# Nanobody mutants against an octopus doublecortin domain-containing protein

The target was a doublecortin domain-containing protein from Octopus bimaculoides, possibly a single domain of it.

Target sequence: MSLIELSPSEIRYSQDSIKATFQNGTPLSDVIADIISGRKSPNDIPSIDVYLRNGTYYSSDNRRLYVFKEVQRIQPDLKIKVILNRILFVPKLTTRNGGRSIEIRD

Starting nanobody, numbered sequentially along the chain: EVQLQESGGGLVQAGGSLRLSCAASGSIISRYDMGWYRQAPGKQREVVAVIRRSGSTIYVDSVKGRFTISRDNAKNTVYLQMNSLKPEDTAVYYCNVNDWSGIDLGEWGKGTLVTVSS

This is the structural model for those sequences.
Amino acid sequence: MSLIELSPSEIRYSQDSIKATFQNGTPLSDVIADIISGRKSPNDIPSIDVYLRNGTYYSSDNRRLYVFKEVQRIQPDLKIKVILNRILFVPKLTTRNGGRSIEIRD
Amino acid sequence: EVQLQESGGGLVQAGGSLRLSCAASGSIISRYDMGWYRQAPGKQREVVAVIRRSGSTIYVDSVKGRFTISRDNAKNTVYLQMNSLKPEDTAVYYCNVNDWSGIDLGEWGKGTLVTVSS
Repeated sequence: MSLIELSPSEIRYSQDSIKATFQNGTPLSDVIADIISGRKSPNDIPSIDVYLRNGTYYSSDNRRLYVFKEVQRIQPDLKIKVILNRILFVPKLTTRNGGRSIEIRD
Repeated sequence: EVQLQESGGGLVQAGGSLRLSCAASGSIISRYDMGWYRQAPGKQREVVAVIRRSGSTIYVDSVKGRFTISRDNAKNTVYLQMNSLKPEDTAVYYCNVNDWSGIDLGEWGKGTLVTVSS
């Protein structure tokens, strides 16, 4: 494992859909708004895990990745510190858009 | 639901050592990845070290070889041993619990101040 800096745009989703809230009930949209307004820093969100598969980065932390990608629409120079996992076994991904987009359930 | 309390901060001369502790209550930390973060005055919070529930560890490059993160699951406590301290290490240090599944935002402690004088 190593810590590296990536743009959220370099990272693909590993799922086709996510819920609109974190497990504690906090809406994803509230966290996005807090970051854009400056009430919260992107660095106040714990680092996400990233896996390299066939030259492309993927994350299993899809809700946090979504938040970062939405913030990046407003703050296009955003970079985030991520945990790069060096395990090269990558499970088969079945996402429809190669993990480029994600649908919100609920 | 997890409550985190950091301790062990203080004033230390450059080259010195400190050991930070993070006592957790309200949940069992063996289920989670844990981390230490820091925020220097006027700067954004940054990750310092992460320890996986498996025991694997990772460090930011600036602290590799000087800092050691560890956990004692029986005491529900995470530690940060800080050696060869530099003035650049001056910051408020925060403990964090995270859900390795990516479903949660995690929980933060209140922080403990470390001041390293030259």

All structures and binding effects described here came from a prediction model, not from laboratory measurements.

## CDR2 and CDR3 at the target's N-terminus and Arg64

The first mutant combined Ile58 to Ala in CDR2 with Asp99 to Asn in CDR3, and its predicted binding was stronger. Ala58 still rested against target Met1 and Ser2 but no longer reached Leu3. Asn99 lay loosely near target Asp49, Asp61 and Arg64, where shedding a negative charge may have eased repulsion from the aspartates. Neither mutation could be credited alone, and both passed into the new parent.

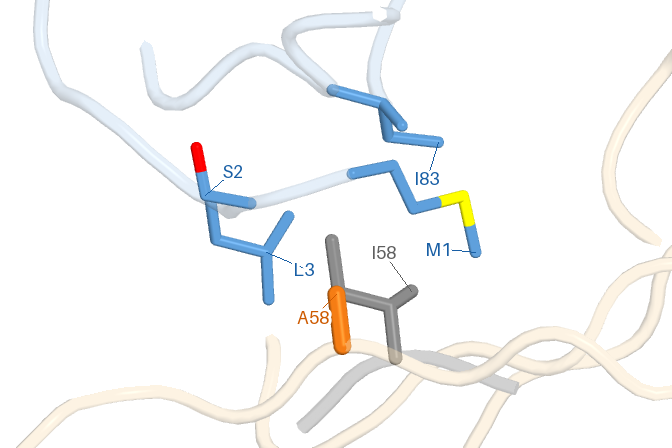
Ile58 to Ala beside target Met1, Ser2, Leu3 and Ile83, with the old side chain gray, the new one orange and target residues blue. These views use one predicted model apiece and draw its polar contacts as dashes; a bond that most other predictions lack is treated as absent in the text.

Arg52 to Gly with Asn99 to Phe was computed to be strongly unfavorable. Arg52 had lain against target Met1, formed a salt bridge with Asp49 and hydrogen-bonded to Asn85, whereas glycine only grazed Met1. A backbone hydrogen bond from Phe99 to target Arg64 apparently could not compensate, and the parent was kept.

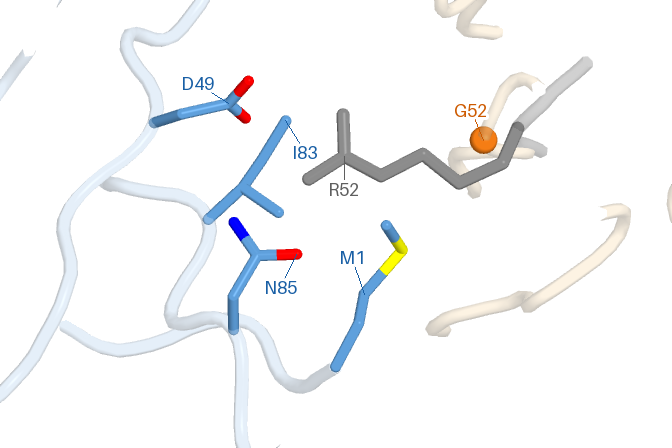
Arg52 to Gly, with target Met1, Asp49, Ile83 and Asn85.

## The CDR3 loop and the flanks of CDR2

Ser101 to Asn and Gly102 to Glu, both in CDR3, left predicted binding about the same. Asn101 gained a backbone hydrogen bond to target Gln23, but Glu102 only brushed Gln23 and Arg63, forming no salt bridge. Neither was retained.

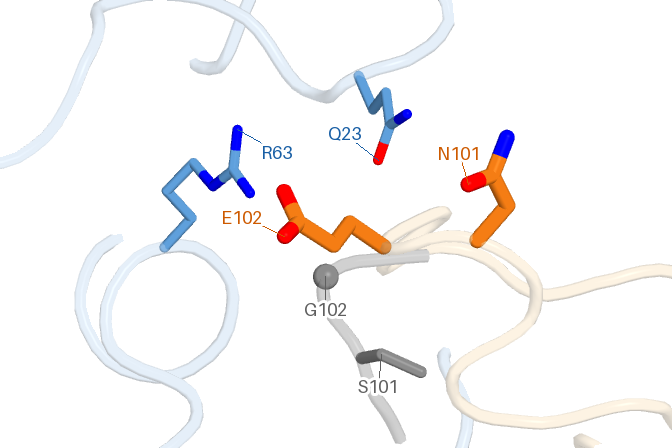
Ser101 to Asn and Gly102 to Glu near target Gln23 and Arg63.

For Tyr59 to Met in CDR2 with Leu105 to Ile in CDR3, the predicted effect was neutral. Residue 59 remained at the edge of target Leu3. Ile105 kept the leucine's contact with target Phe22 and also reached Val31 and Ile45, suggesting that this greasy patch accepted either branched side chain. The added packing brought no evident gain, and the parent stood.

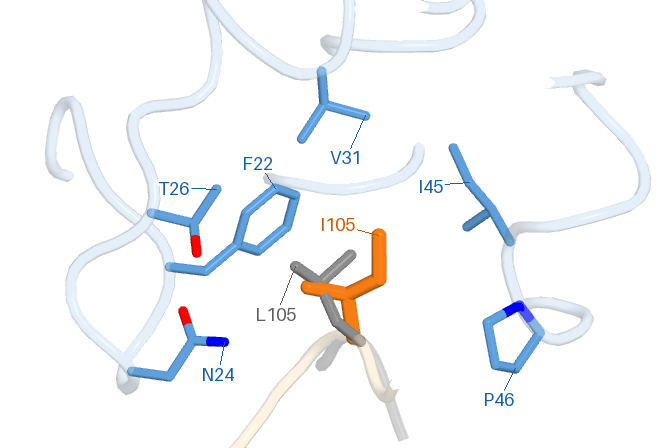
Leu105 to Ile among target Phe22, Asn24, Thr26, Val31, Ile45 and Pro46.

Predicted binding was far weaker with Ala58 to Trp and the CDR3 mutation Trp100 to Lys. The mutant could not be placed reliably on the target and was dropped. Since Ala58 sat against target Met1 and Ser2 while Trp100 had no stable contact, crowding by the new indole was a plausible cause.

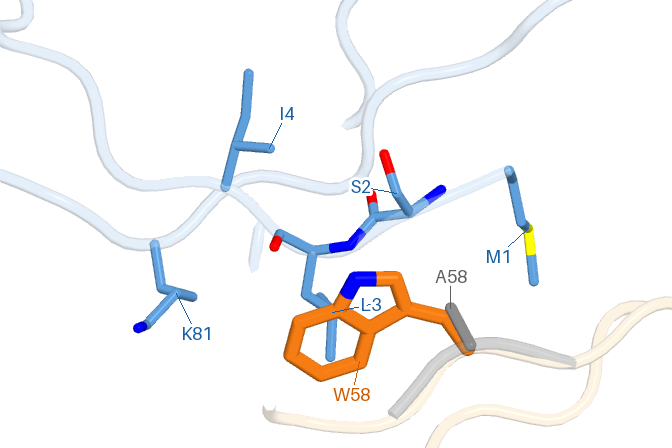
Ala58 to Trp, overlaid on the parent's pose, with target Met1, Ser2, Leu3, Ile4 and Lys81.

Thr57 to Trp in CDR2 with Gly102 to His was computed to be neutral and was not kept. Residue 57 only skimmed target Met1 in either form, and His102 lost glycine's faint contact with target Gln23 and Arg63. Both sites seemed peripheral enough to take a ring.

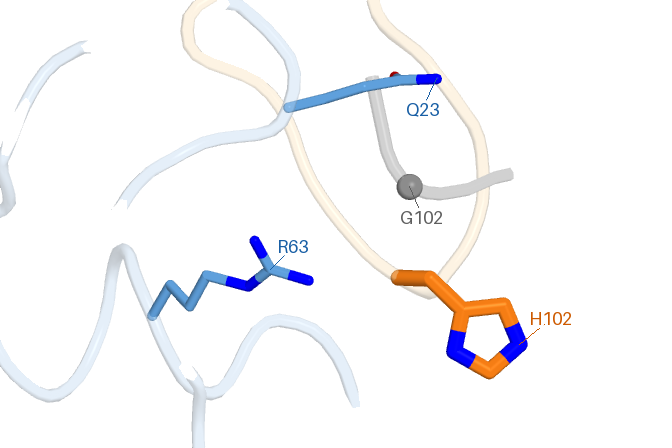
Gly102 to His near target Gln23 and Arg63.

Asn99 to Arg with Gly102 to Lys had little predicted effect. Arg99 found no steady partner and Lys102 merely approached target Asp61 and Arg63, so neither added charge formed a salt bridge. Binder Gln44 came to rest on target Ser41, but the parent was unchanged.

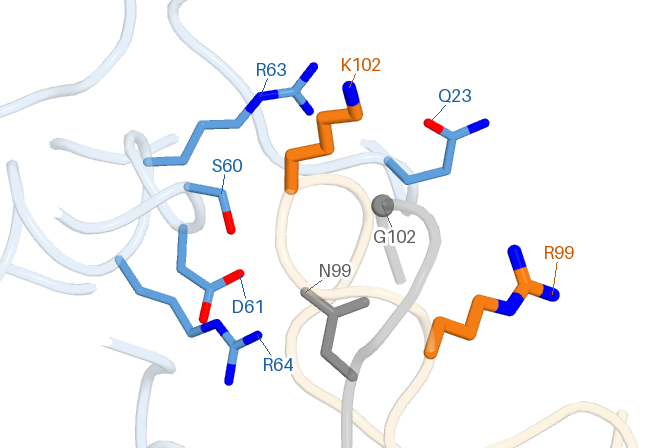
Asn99 to Arg and Gly102 to Lys, with target Gln23, Ser60, Asp61, Arg63 and Arg64.

The reversion Asn99 to Asp, made with Leu105 to Phe, weakened predicted binding and was rejected. Asp99 lay loosely by target Pro46 and Arg64, while Phe105 lost the leucine's hold on target Phe22. The ring may have fitted that patch poorly, although the restored negative charge could also have contributed.

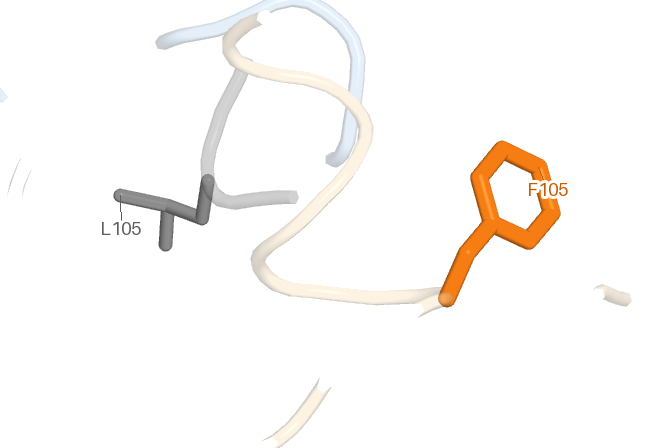
Leu105 to Phe, with the parent overlaid on the mutant's pose and no target residue close enough to draw.

## The CDR2 strand and both ends of CDR3

Arg52 to Tyr with Asn98 to Trp in CDR3 had a strongly negative predicted effect. No reliable complex emerged, and the mutant was discarded. Tyrosine could not supply the charge that paired with target Asp49, and tryptophan may have been too large for a site bordered by target Pro46, Ser47, Arg64 and Ile83.

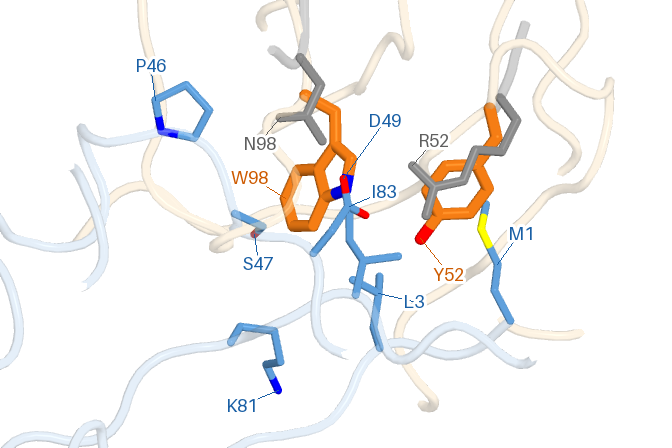
Arg52 to Tyr and Asn98 to Trp, overlaid on the parent's pose, with target Met1, Leu3, Pro46, Ser47, Asp49, Lys81 and Ile83.

With Val50 to Arg in CDR2 and Leu105 to Phe, predicted binding was much weaker. Arg50 still lay against target Ile83 and added a hydrogen bond to the Ser47 backbone, but it put a long, charged side chain at a hydrophobic contact, which may have been costly. Phe105 again had no lasting contact. Neither was carried forward.

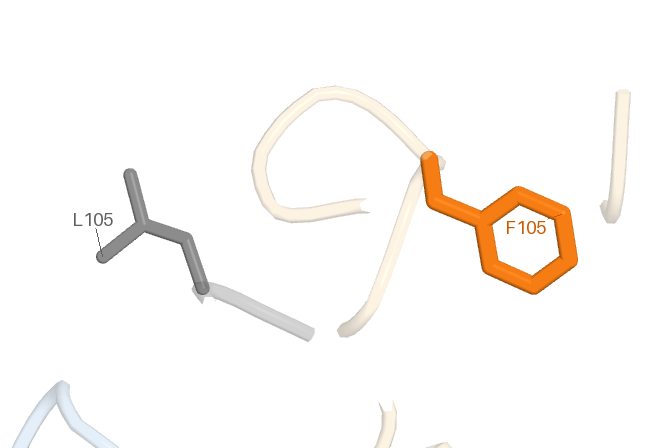
Leu105 to Phe, shown with the parent laid onto the new pose and no target residue within drawing range.

Gly102 to Ile with Leu105 to Thr was computed to be unfavorable, leaving the parent in place. Ile102 hardly met target Gln23, and the shorter, more polar Thr105 gave up target Phe22 for glancing contacts with Val31 and Pro46. As position 102 had tolerated varied side chains, the lost packing was the likelier cause.

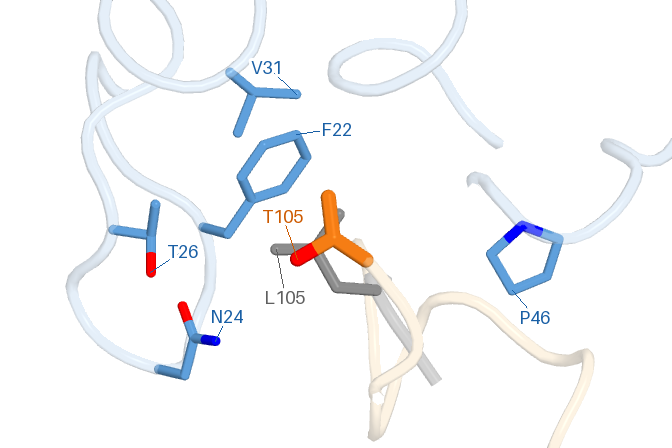
Leu105 to Thr, with target Phe22, Asn24, Thr26, Val31 and Pro46.

The predicted effect of Arg52 to His with Ser101 to Tyr was strongly negative. The mutant had no dependable pose and was set aside. Histidine, shorter than arginine and mostly uncharged, was probably a poor partner for target Asp49, though a penalty from Tyr101 could not be excluded.

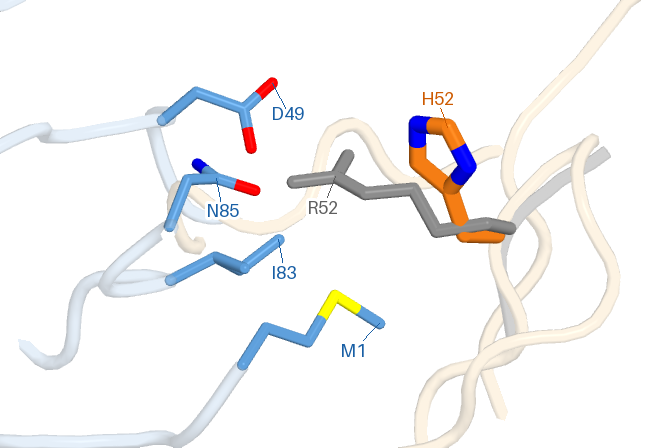
Arg52 to His, overlaid on the parent's pose, with target Met1, Asp49, Ile83 and Asn85.

Tyr59 to Met, this time with Gly106 to Asn in CDR3, strengthened predicted binding. The pose shifted, and the backbone of Met59 hydrogen-bonded to that of target Leu3. Where glycine had only grazed target Pro46, Asn106 offered its amide to the Asp44 backbone. Binder Asn98 settled on target Pro46 and binder Ile103 on Thr26, while binder Arg52 lost its bond to Asn85. Met59 had brought no gain alongside Ile105, which pointed to Asn106 or the combination. This mutant became the parent.

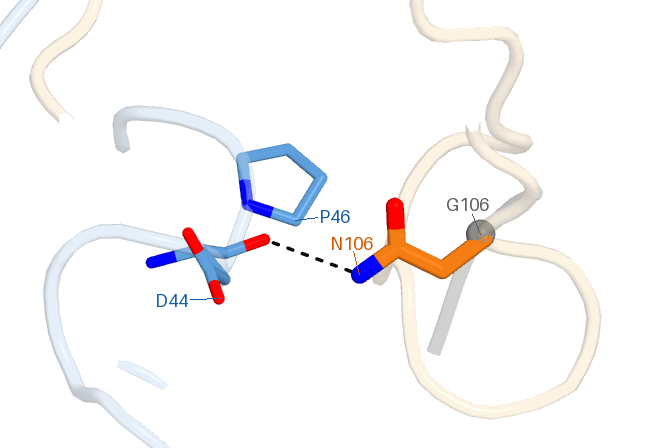
Gly106 to Asn by target Asp44 and Pro46, with the previous parent overlaid on the new pose.

## CDR3 and CDR2 around target Asp49, Asp61 and Arg64

Trp100 to Tyr with Ser101 to Arg left predicted binding essentially unchanged. Tyr100 preserved the backbone hydrogen bond to target Arg64 that Trp100 made in this parent. Arg101 hydrogen-bonded to target Gln23 and, through its backbone, to Arg64, but sat near the like charge of Arg63, and binder Ile103 left target Thr26. Gains and losses may have cancelled, and neither mutation was kept.

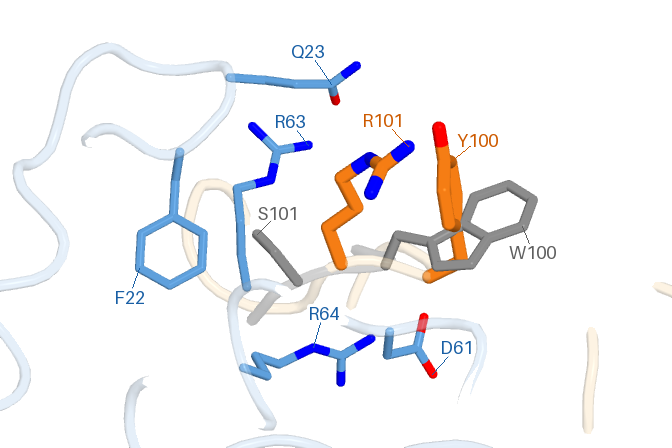
Trp100 to Tyr and Ser101 to Arg, with target Phe22, Gln23, Asp61, Arg63 and Arg64.

Arg52 to Lys with Trp100 to Lys was computed to be favorable. Lys52 kept both the contact with target Met1 and the salt bridge to Asp49. Lys100 retained the backbone bond to target Arg64 and, despite that residue's like charge, added salt bridges to Asp49 and Asp61. These probably explained the gain, though the mutations were not separated. The result also suggested that Trp58 had been the difficulty in the earlier Lys100 mutant. Both lysines joined the parent.

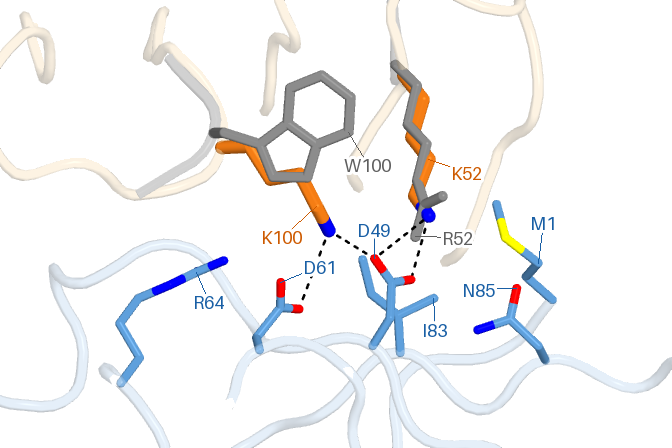
Arg52 to Lys and Trp100 to Lys, with target Met1, Asp49, Asp61, Arg64, Ile83 and Asn85.

Ala58 to Met with Ser101 to Asp made predicted binding far weaker. No trustworthy pose was found, and the parent was retained. Methionine may have been too long for the space against target Met1 and Ser2, or Asp101 may have disturbed the neighboring Lys100 salt bridges; without a pose, the cause remained open.

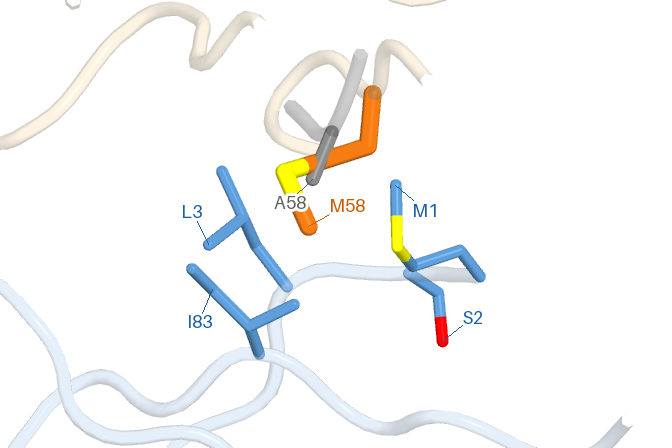
Ala58 to Met beside target Met1, Ser2, Leu3 and Ile83.

Ser101 to Trp with Asp104 to Asn, both in CDR3, had a large negative predicted effect. Trp101 only brushed target Gln23 and Arg63, and Asn104 lost the aspartate's contact with target Asn24. The pose shifted, breaking the backbone bond between binder Met59 and target Leu3 and pulling binder Glu46 and Val60 off target Lys81. Binder Tyr37 gained contacts with target Pro46 and Ser47, but binder Asp33 moved near the like-charged target Asp49. The harm thus seemed to spread well beyond the loop, and the mutant was rejected.

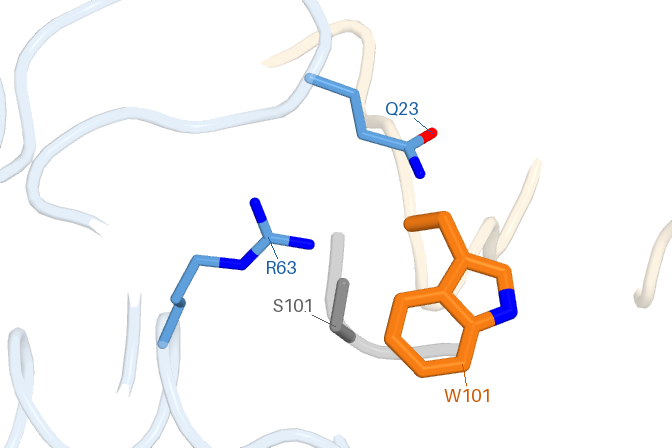
Ser101 to Trp near target Gln23 and Arg63, with the parent overlaid on the new pose.

## The complete interface

The best design carried Arg52 to Lys, Ile58 to Ala, Tyr59 to Met, Asp99 to Asn, Trp100 to Lys and Gly106 to Asn. Its interface was modelled with confidence, and its predicted binding was far stronger than that of the starting nanobody.

Final sequence: EVQLQESGGGLVQAGGSLRLSCAASGSIISRYDMGWYRQAPGKQREVVAVIKRSGSTAMVDSVKGRFTISRDNAKNTVYLQMNSLKPEDTAVYYCNVNNKSGIDLNEWGKGTLVTVSS

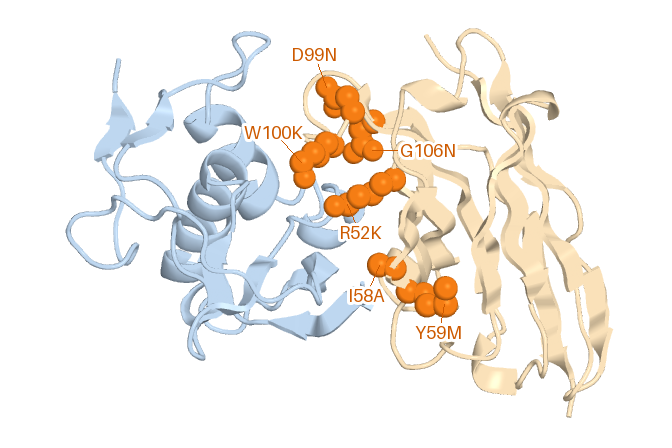
The final complex, with the target pale blue, the binder pale orange and side chains that differ from the start as orange spheres.

The predictions favored positive charge placed to reach target Asp49 and Asp61: Lys or Arg at binder position 52, and Lys at 100. Along the target's N-terminus they favored a small residue at 58 and backbone pairing from 59 to Leu3. Binder Val47, Val50 and Val60 supplied compact hydrophobic contacts to target Leu3, Lys81 and Ile83, and the framework's Arg45 and Glu46 paired with target Asp44 and Lys81. In CDR3, the favored design had neutral Asn at 99, Asn106 bonded to the target Asp44 backbone, Ile103 against target Phe22 and Thr26, and Asp104 against target Asn24. Leu or Ile suited position 105, although Leu105 was not among the final design's main contacts.

The predictions argued against losing the charge at 52, and against Trp or Met at 58, Arg at 50, Trp at 98, Phe or Thr at 105, aromatics or Asp at 101, and Asn at 104. Each was seen only alongside another mutation, so these cautions remained inferences. Positions 57 and 102 appeared tolerant but offered little.